# Interface edits in an antibody Fv against DNA-damage-inducible protein I

Target, bacterial DNA-damage-inducible protein I: MRLEIIIDKKHQVPTSTMEALRQELLKQLGEKFPDLHVRVAPGSAMALTVSRASKEDKELAEAMVQEVWENADSWMPESVAS

Starting Fv: VH: QVQLQESGPGLVKPSETLSLTCTVSGFLSRKDSWHWVRQAPGKGLEWLGVINSAGFALYNTPFTSRLTISVDTSKNQFSLKLSSVTAADTAVYYCARSHRKDIDHWGQGTLVTVSS VL: EIVLTQSPDFQSVTPKEKVTITCRASQSVNDELHWYQQKPDQSPKLLIKHATELASGIPSRFSGSGSGTDFTLTINSLEAEDAATYYCQQAKILTYTFGQGTKLEIK

The two are predicted to dock like this:
């Protein structure tokens, strides 16, 4: 399975935050999908792509990505005082 | 109880940037997500985007090039900027909170008119 | 993208009647479907979460049913205050979508 998340550069998401997201996805999904490859990268638009997976595994992975995003308080770095 | 209040200019000129702020009273949970939804006069609800308390935003596809959502957790505020507006962007704009995927609290809404 | 289609678009109703509104999803959303009520000149209010769960403070005359692609909102004894537009919303996929709305009016 390959999981790719492109984050629109307009959001100015720190590189440390993107790496933390990548690591958390590996942690949460890696037991279920042991051959998982995760890429989190900046780009010109938001995108979520799951490849090299069955339809069922794609849907499960997508649901788990949303859960990871909604639980950001458990994995986000405390990087910037605002 | 969580309460949300939209603020910003009610009139914006075409081609300019629409800018709104939502002030959240009460508590700001790190597990909550913060939404912008709009409603053109006489039309249905249109979801614009969401930001989590960590500043990670996602946008509805038609808006990815024009829309920016940001959060300032120290002020209990999140904001919307929509660039290059036209008359089609005239709507009531709602800020809202979700907890565990359900949008359970809504602001009162603010009408923004795009007109010369 | 998940498209939600509501039926009917509009219904004129009499108090005490049972009213049903349907929402059909273009693909399965499991139970991640929510219902909202919007009264004239008011903000939307959450009625039903996760297809079947009453939101806090919602009267028991409201109920939700369904899973997968076909969902129903039921008002078991309509009251005059229930005149509103009702929206379904899917929360399975991060780019959330709303149905087009169902307007209920009192005769």
């Amino acid at each position: 399975m390959r999981l790719e998340i492109i984050i629109d550069k307009k959001h100015q998401v720190p590189t440390s935050t993107m790496e933390a997201l990548r690591q958390e996805l590996l942690k949460q999904l890696g037991e279920k999908f042991p051959d998982l490859h995760v890429r989190v990268a900046p780009g010109s638009a938001m995108a979520l792509t799951v490849s090299r997976a069955s339809k069922e595994d794609k849907e499960l992975a997508e649901a788990m990505v949303q859960e990871v995003w909604e639980n950001a308080d458990s994995w986000m770095p405390e990087s910037v005082a605002s | 109880q969580v309460q949300l209040q939209e603020s910003g200019p009610g009139l914006v000129k075409p081609s300019e940037t629409l800018s709104l702020t939502c002030t959240v009273s009460g508590f700001l949970s790190r597990k909550d997500s913060w939404h912008w939804v709009r409603q053109a006069p006489g039309k249905g609800l249109e979801w614009l985007g969401v930001i989590n308390s960590a500043g990670f935003a996602l946008y509805n596809t038609p808006f990815t090039s024009r829309l920016t959502i940001s959060v300032d957790t120290s002020k209990n505020q999140f904001s919307l900027k929509l660039s290059s507006v036209t008359a089609a962007d005239t709507a009531v704009y709602y800020c809202a909170r979700s907890h565990r995927k359900d949008i359970d609290h809504w602001g009162q809404g603010t009408l923004v008119t795009v007109s010369s | 993208e998940i498209v939600l289609t509501q039926s009917p678009d509009f219904q004129s109703v009499t108090p005490k009647e049972k009213v049903t509104i349907t929402c059909r999803a273009s693909q399965s959303v499991n139970d991640e479907l929510h219902w909202y009520q919007q009264k004239p000149d008011q903000s939307p209010k959450l009625l039903i979460k996760h297809a079947t769960e009453l939101a806090s403070g919602i009267p028991s005359r409201f109920s939700g049913s369904g899973s997968g692609t076909d969902f129903t909102l039921t008002i078991n004894s309509l009251e005059a205050e229930d005149a509103a537009t009702y929206y379904c919303q899917q929360a399975k996929i991060l780019t959330y979508t709303f149905g087009q709305g169902t307007k209920l009016e009192i005769k």

The site on the target was largely helical. It combined nonpolar residues (Ile7, Val13, Leu21, Met46, Trp69, Ala72, Trp75, Met76) with acidic ones (Glu67, Glu70, Asp73) and the polar side chains of Lys10, His11, Thr17 and Gln66. All structures and outcomes described here were computed, and none was measured.

Binder residues carry a VH or VL label, and unlabelled residues belong to the target. Numbering is sequential along each chain and follows no antibody scheme. Each mutant was made from, and compared with, the best design up to that point, called the working design.

## The CDR loops of VH and VL

The starting Fv could not be placed reliably on the target, so none of its residues had assignable contacts. The first mutant, VH F56Y + VL L94Y, put tyrosines into CDR-H2 and CDR-L3. It was predicted to be deleterious. Its placement was also uncertain, leaving no structural explanation.

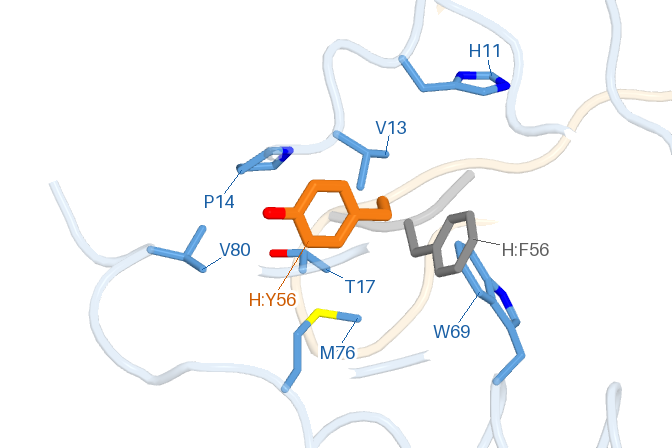
VH F56Y near target His11, Val13, Thr17 and Trp69, with the old side chain gray, the new one orange and target residues blue. Dashes in these pictures mark polar contacts in a single prediction; the description keeps to bonds found in a majority of the models.

VH F56S + VH K101L removed an aromatic ring from CDR-H2 and a positive charge from CDR-H3. This mutant was inferior by the score. No dependable binding mode emerged, and the effects of the two edits could not be separated.

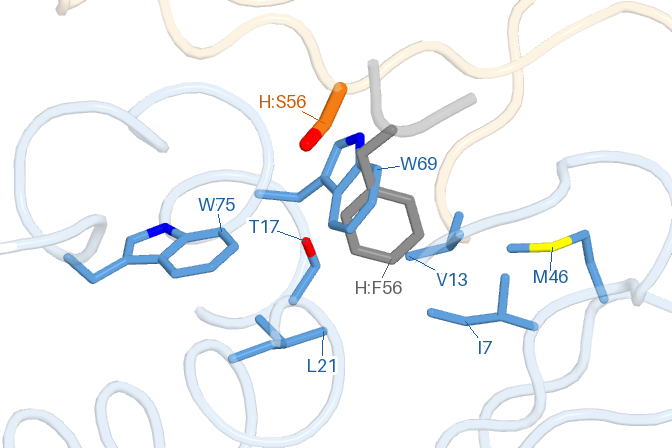
VH F56S among target Ile7, Val13, Leu21, Trp69 and Trp75.

VH S33A + VL A91S took a hydroxyl from CDR-H1 and added one to CDR-L3. The modelled interaction got weaker, and the complex remained too ill-defined to show why.

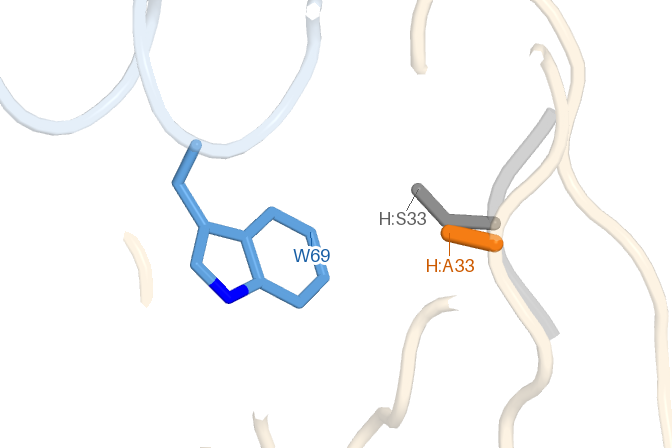
VH S33A beside target Trp69.

VH A57G + VH Y59N shortened two CDR-H2 side chains, one of them aromatic. The mutant was predicted to bind worse. Glycine generally loosens a loop, but without a credible pose that remained conjecture.

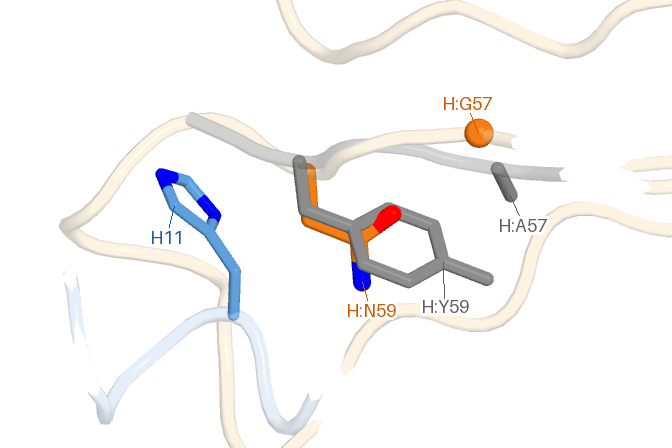
VH A57G + VH Y59N near target His11, with the old binder superposed on the new pose.

VH R30F + VH N52R exchanged a charge for a ring in CDR-H1 and introduced a long cation into CDR-H2. The pair was predicted to be damaging, again with no trustworthy contacts to interpret.

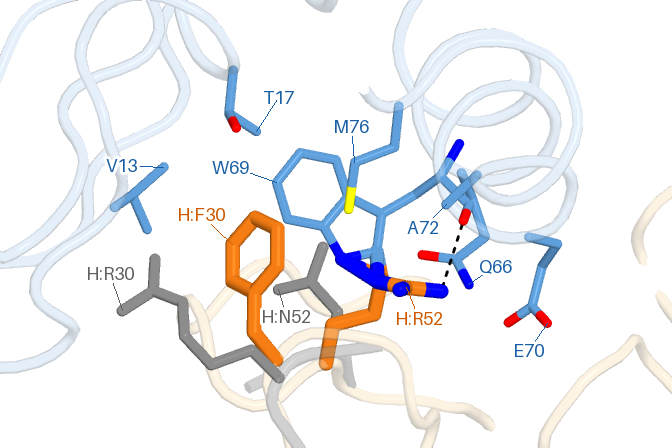
VH R30F + VH N52R near target Gln66, Trp69, Glu70 and Ala72, with the old binder overlaid on the new pose.

VH A54F + VH K101E added bulk to CDR-H2 and reversed a charge in CDR-H3. It was inferior by the score, and its orientation on the target stayed unresolved.

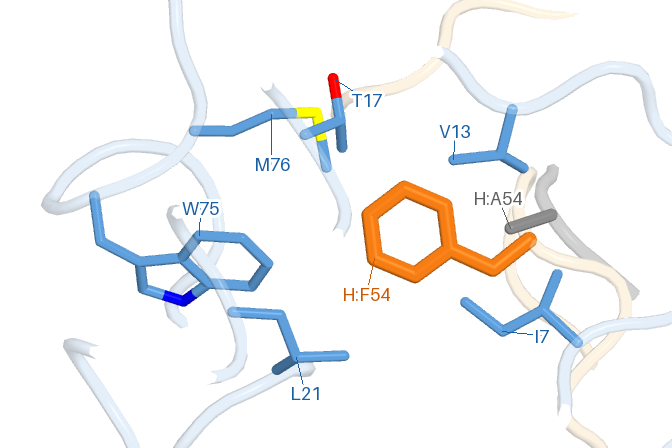
VH A54F near target Ile7, Leu21, Trp75 and Met76, with the old binder superposed on the new pose.

VH N52T + VL L94Y paired the CDR-L3 tyrosine with a branched polar residue in CDR-H2. Predicted binding was worse, and no reliable pose offered a reason. The starting Fv was still the working design.

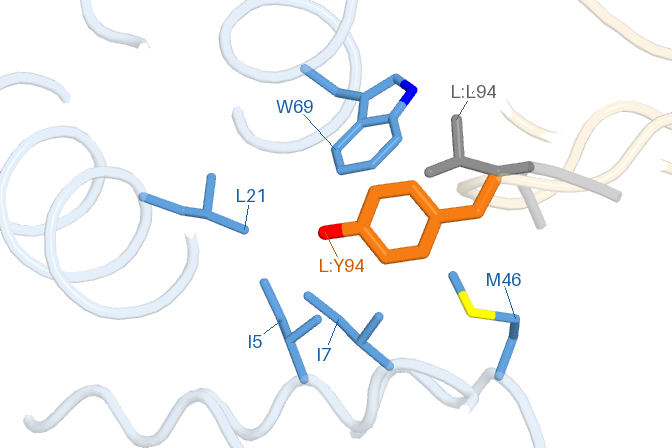
VL L94Y near target Ile7, Leu21, Met46 and Trp69, with the old binder overlaid on the new pose.

VH K101R + VL I93K exchanged one cation for another in CDR-H3 and added a positive charge to CDR-L3. The mutant was predicted to be beneficial and became the working design. The Fv now had a well-defined pose, in which VH Arg101 formed salt bridges with Glu67 and Glu70 and lay against the latter, while VL Lys93 only grazed Gln66. The broad guanidinium group plausibly suited the neighbouring carboxylates, although neither edit was tested alone.

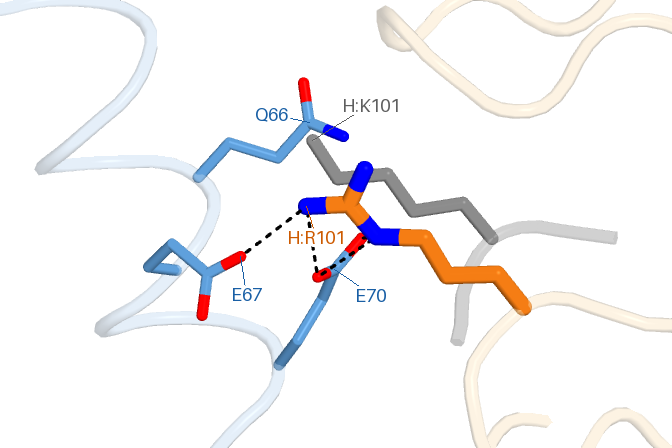
VH K101R with target Gln66, Glu67 and Glu70.

## The target surface from Gln66 to Met76

VH K31H + VH A54M altered a CDR-H1 lysine that rested on Asp73 and a CDR-H2 alanine that touched Met76. It was predicted to be deleterious and was discarded. The pose became uncertain again. Loss of charge beside an aspartate or crowding near Met76 could each have been responsible.

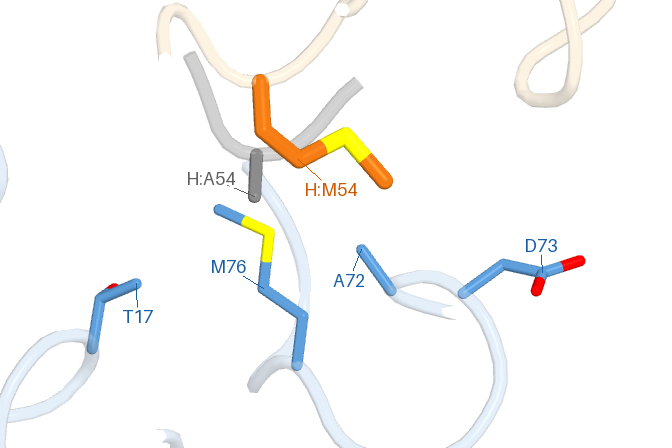
VH A54M with target Thr17, Ala72, Asp73 and Met76.

VH L58I + VL L94F changed two leucines that both lay against Trp69. VL Leu94 also contacted Gln66 and hydrogen-bonded to it through its own backbone. The modelled interaction got stronger, and both edits were kept. VH Ile58 stayed on Trp69, VL Phe94 covered Gln66 and Trp69, and VH Ser33 now reached Trp69 too, although the backbone bonds from VL positions 92 and 94 to Gln66 were lost. A closer fit around the tryptophan's indole ring may have outweighed that loss.

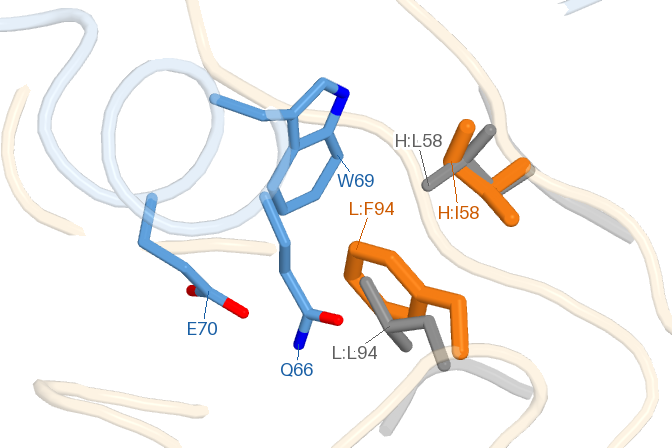
VH L58I + VL L94F with target Gln66, Trp69 and Glu70.

VH D32G + VL A91S involved a CDR-H1 aspartate with no persistent target contact and a CDR-L3 alanine at the fringe of Gln66. The mutant was predicted to be advantageous and was carried forward. Neither new residue engaged the target more than its predecessor. Elsewhere, VH Asn52 gained contact with Ala72, and the backbone of framework VH Ile69 lost a hydrogen bond to His11. These contacts did not clearly explain the gain, though removing a negative charge near an acidic surface may have helped.

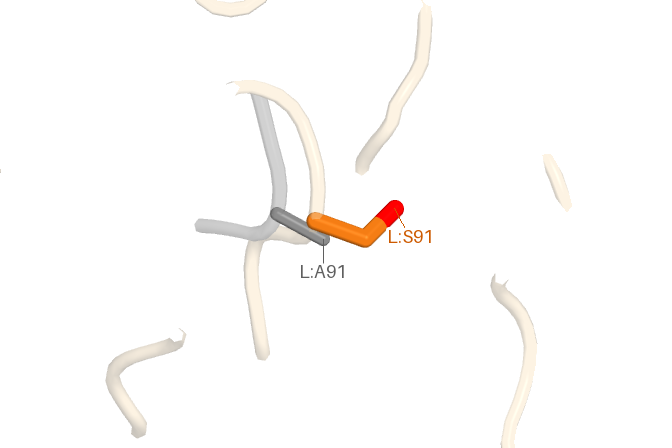
VL A91S, with no target residue near enough to be drawn.

VH N52H + VL Y96L replaced two hydrogen-bonding residues. VH Asn52 had bonded to the backbone of Trp69 while nestling against Trp69 and Ala72, and VL Tyr96 had bonded to Glu70. The mutant was predicted to bind far worse and was dropped. It could no longer be positioned with confidence. Leucine has no hydroxyl to offer a carboxylate, and histidine may have been too bulky for the asparagine's place.

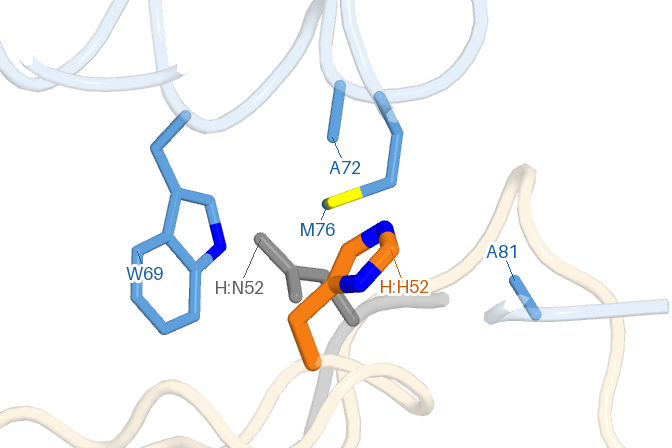
VH N52H with target Trp69, Ala72, Met76 and Ala81.

VH S53L + VH R101K enlarged a CDR-H2 serine lying on Met76 and reverted the arginine that paired with Glu67 and leaned on Glu70. It was inferior by the score and was not kept. VH Lys101 preserved those contacts, but VH Leu53 hardly reached Met76. VH Asn52 lost its bond to Trp69 and its contact with Ala72, the VH Leu67 backbone lost a bond to Lys10, and VL Glu32 came close to the like-charged Glu67. The pattern suggested a displaced CDR-H2, without excluding a cost from the lysine.

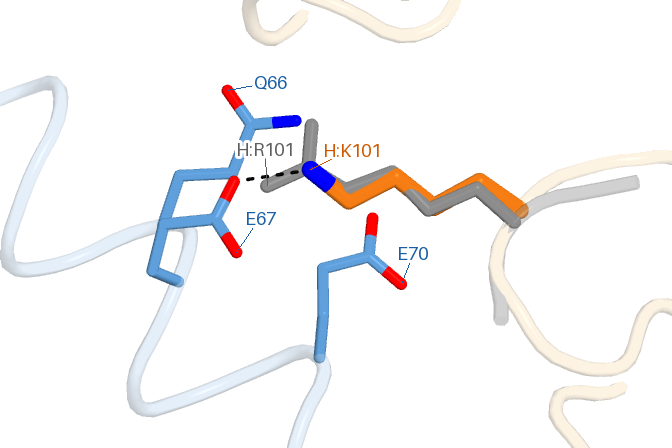
VH R101K with target Gln66, Glu67 and Glu70.

## The nonpolar patch and its polar borders

VH F56M + VL K92R changed a CDR-H2 phenylalanine seated among Ile7, Val13, Thr17, Leu21, Trp69 and Trp75, and a CDR-L3 lysine whose backbone was by then bonded to Gln66 again. The mutant was superior by the score and became the working design. VH Met56 retained that patch apart from Thr17, and VL Arg92 kept the backbone bond. VH Ala57 gained contact with His11, while VH Ser53 eased away from Met76. Flexible methionine may have fitted the patch more comfortably than a rigid ring, but the arginine could also have contributed.

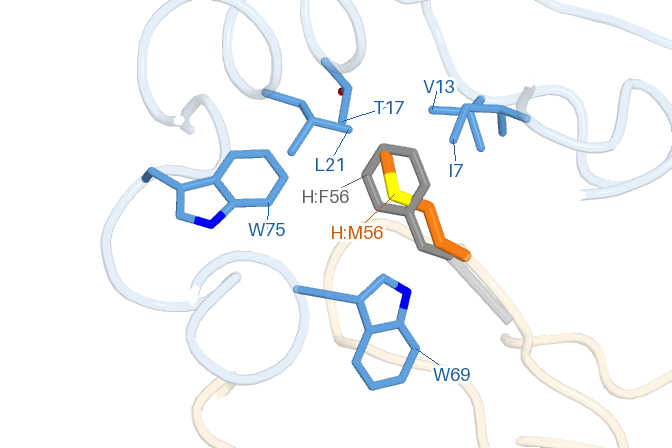
VH F56M among target Ile7, Val13, Thr17, Leu21, Trp69 and Trp75.

In VH R101H + VL F94S, the outgoing arginine had bridged to Glu67 and touched Gln66 and Glu70. The phenylalanine had spanned Gln66, Trp69 and Glu70, with its backbone bonded to Gln66. The edits were predicted to be damaging and were set aside. VH His101 contacted only Gln66, VL Ser94 scarcely met that residue, and VL Tyr96 lost its bond to Glu70. Renewed contact between VH Ser53 and Met76 apparently could not make up for the missing charge pair and aromatic surface.

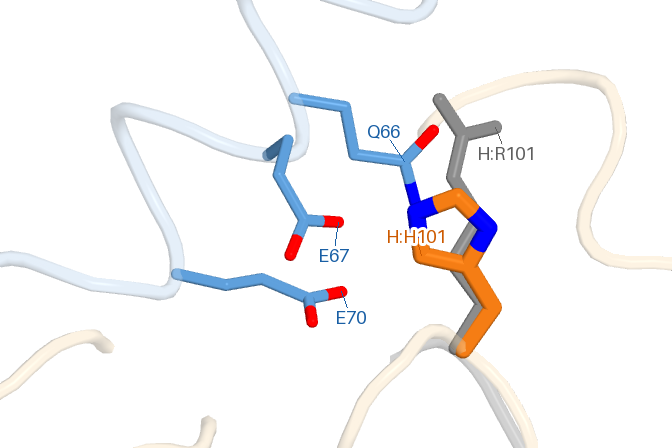
VH R101H near target Gln66, Glu67 and Glu70, with the old binder superposed on the new pose.

VH N52M + VH S53V made adjacent CDR-H2 residues nonpolar. The asparagine had bonded to the Trp69 backbone and contacted Trp69 and Ala72, whereas the serine had only brushed Ala72, Asp73 and Met76. The modelled interaction got much weaker, and the working design stood. VH Met52 touched Trp69 without a hydrogen bond, and VH Val53 made no lasting contact. The VH Gly55 backbone gained a bond to His11, but VH Met56 left Leu21, and VH Tyr59 lost its contact with Lys10 and its bond to His11. The small polar pair had probably helped to align the whole loop.

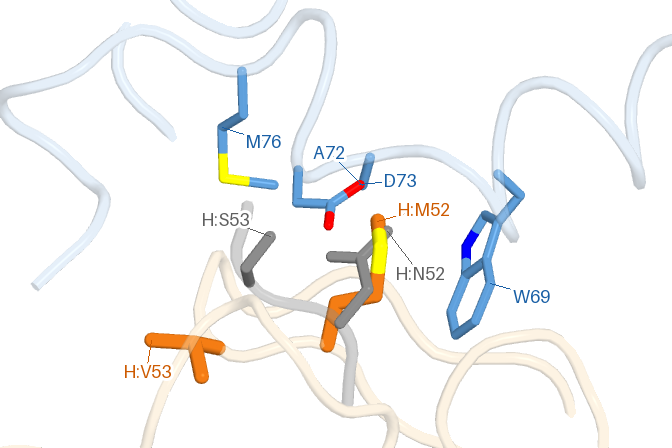
VH N52M + VH S53V with target Trp69, Ala72, Asp73 and Met76.

VH G55L + VL T95P replaced a CDR-H2 glycine in marginal contact with His11 and Val13 and a CDR-L3 threonine with no stable target partner. The mutant was predicted to bind better, and both edits were retained. VH Leu55 remained peripheral, VL Pro95 found no partner, and VH Tyr59 lost contact with Lys10, so the contacts did not account for the result. Both edits restrict backbone freedom and may have steadied their loops.

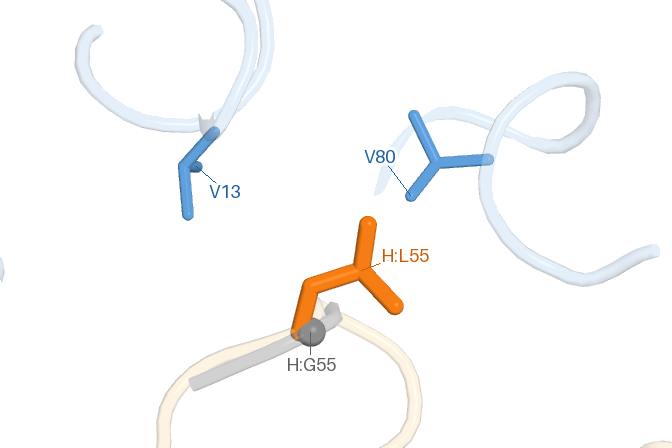
VH G55L with target Val13 and Val80.

VH L55D + VH R101G placed an acid where leucine had skimmed His11 and Val13, and removed the side chain that bridged to Glu67 and lay along Gln66 and Glu70. It was predicted to be deleterious and was not adopted. VH Asp55 sat against His11 and hydrogen-bonded to it through both backbone and side chain, while VH Gly101 was almost out of reach of Gln66 and Glu70. In CDR-H1, VH Arg30 met Asp73, VH Lys31 bridged to Glu67, and the VH Gly32 backbone switched its bond from Asp73 to the Glu70 backbone. VH Asn52 lost Ala72, and VH Ser53 lost a bond to Asp73. The new polar contacts seemingly did not offset these losses and the missing arginine.

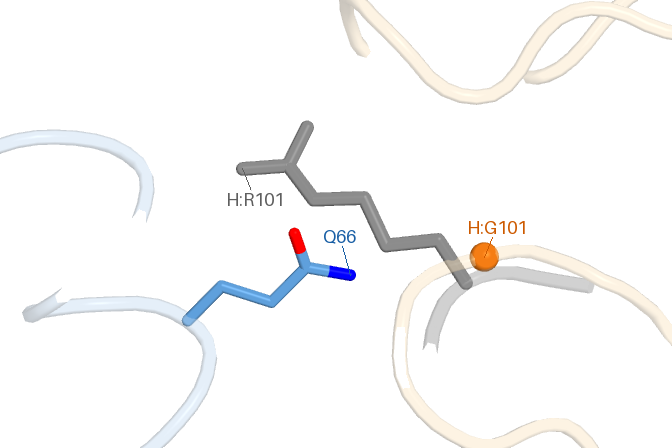
VH R101G near target Gln66, with the old binder overlaid on the new pose.

## The interface as a whole

The best design overall carried VH D32G + G55L + F56M + L58I + K101R and VL A91S + K92R + I93K + L94F + T95P. It was predicted to bind far better than the starting Fv, and its interface was modelled with confidence.

Final Fv: VH: QVQLQESGPGLVKPSETLSLTCTVSGFLSRKGSWHWVRQAPGKGLEWLGVINSALMAIYNTPFTSRLTISVDTSKNQFSLKLSSVTAADTAVYYCARSHRRDIDHWGQGTLVTVSS VL: EIVLTQSPDFQSVTPKEKVTITCRASQSVNDELHWYQQKPDQSPKLLIKHATELASGIPSRFSGSGSGTDFTLTINSLEAEDAATYYCQQSRKFPYTFGQGTKLEIK

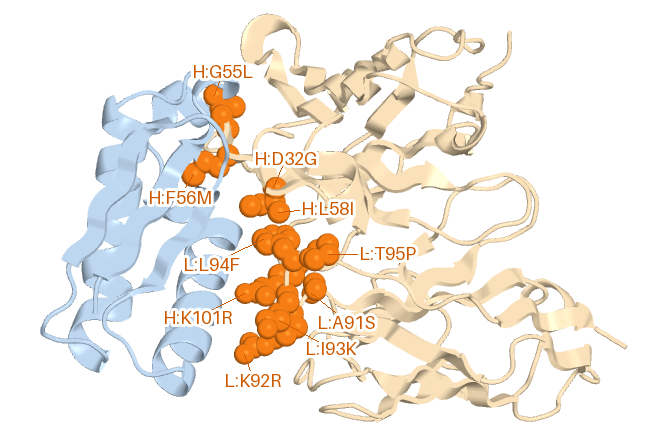
The whole final complex, with the target pale blue, the binder pale orange and side chains differing from the start as orange spheres.

Because every mutant combined two edits, preferences at single positions remained inferences. The predictions favored nonpolar side chains around Trp69, supplied by VH Val50, VH Met56, VH Ile58 and VL Phe94. VH Met56 also extended to Ile7, Val13, Leu21 and Trp75, and VH Ile58 to Met46.

Along the acidic stretch, they favored a long cation at VH 101 for Glu67, a hydrogen-bonding tyrosine at VL 96 for Glu70, and small polar residues at VH 52 and 53 for the Trp69 backbone and Asp73. VH Lys31 and the VH Gly32 backbone also met Asp73. At the borders, the VL Arg92 backbone bonded to Gln66, VH Tyr59 and the VH Ile69 backbone to His11, and framework VH Thr68 to Lys10.

The changes to avoid, as judged by the predictions, were above all replacements of VH Asn52, which featured in both of the largest setbacks. Also disfavored were mutants with nonpolar residues at VH 53, bulk in place of VH Ala54, histidine or glycine at VH 101, or loss of the aromatic ring at VL 94 or VL 96.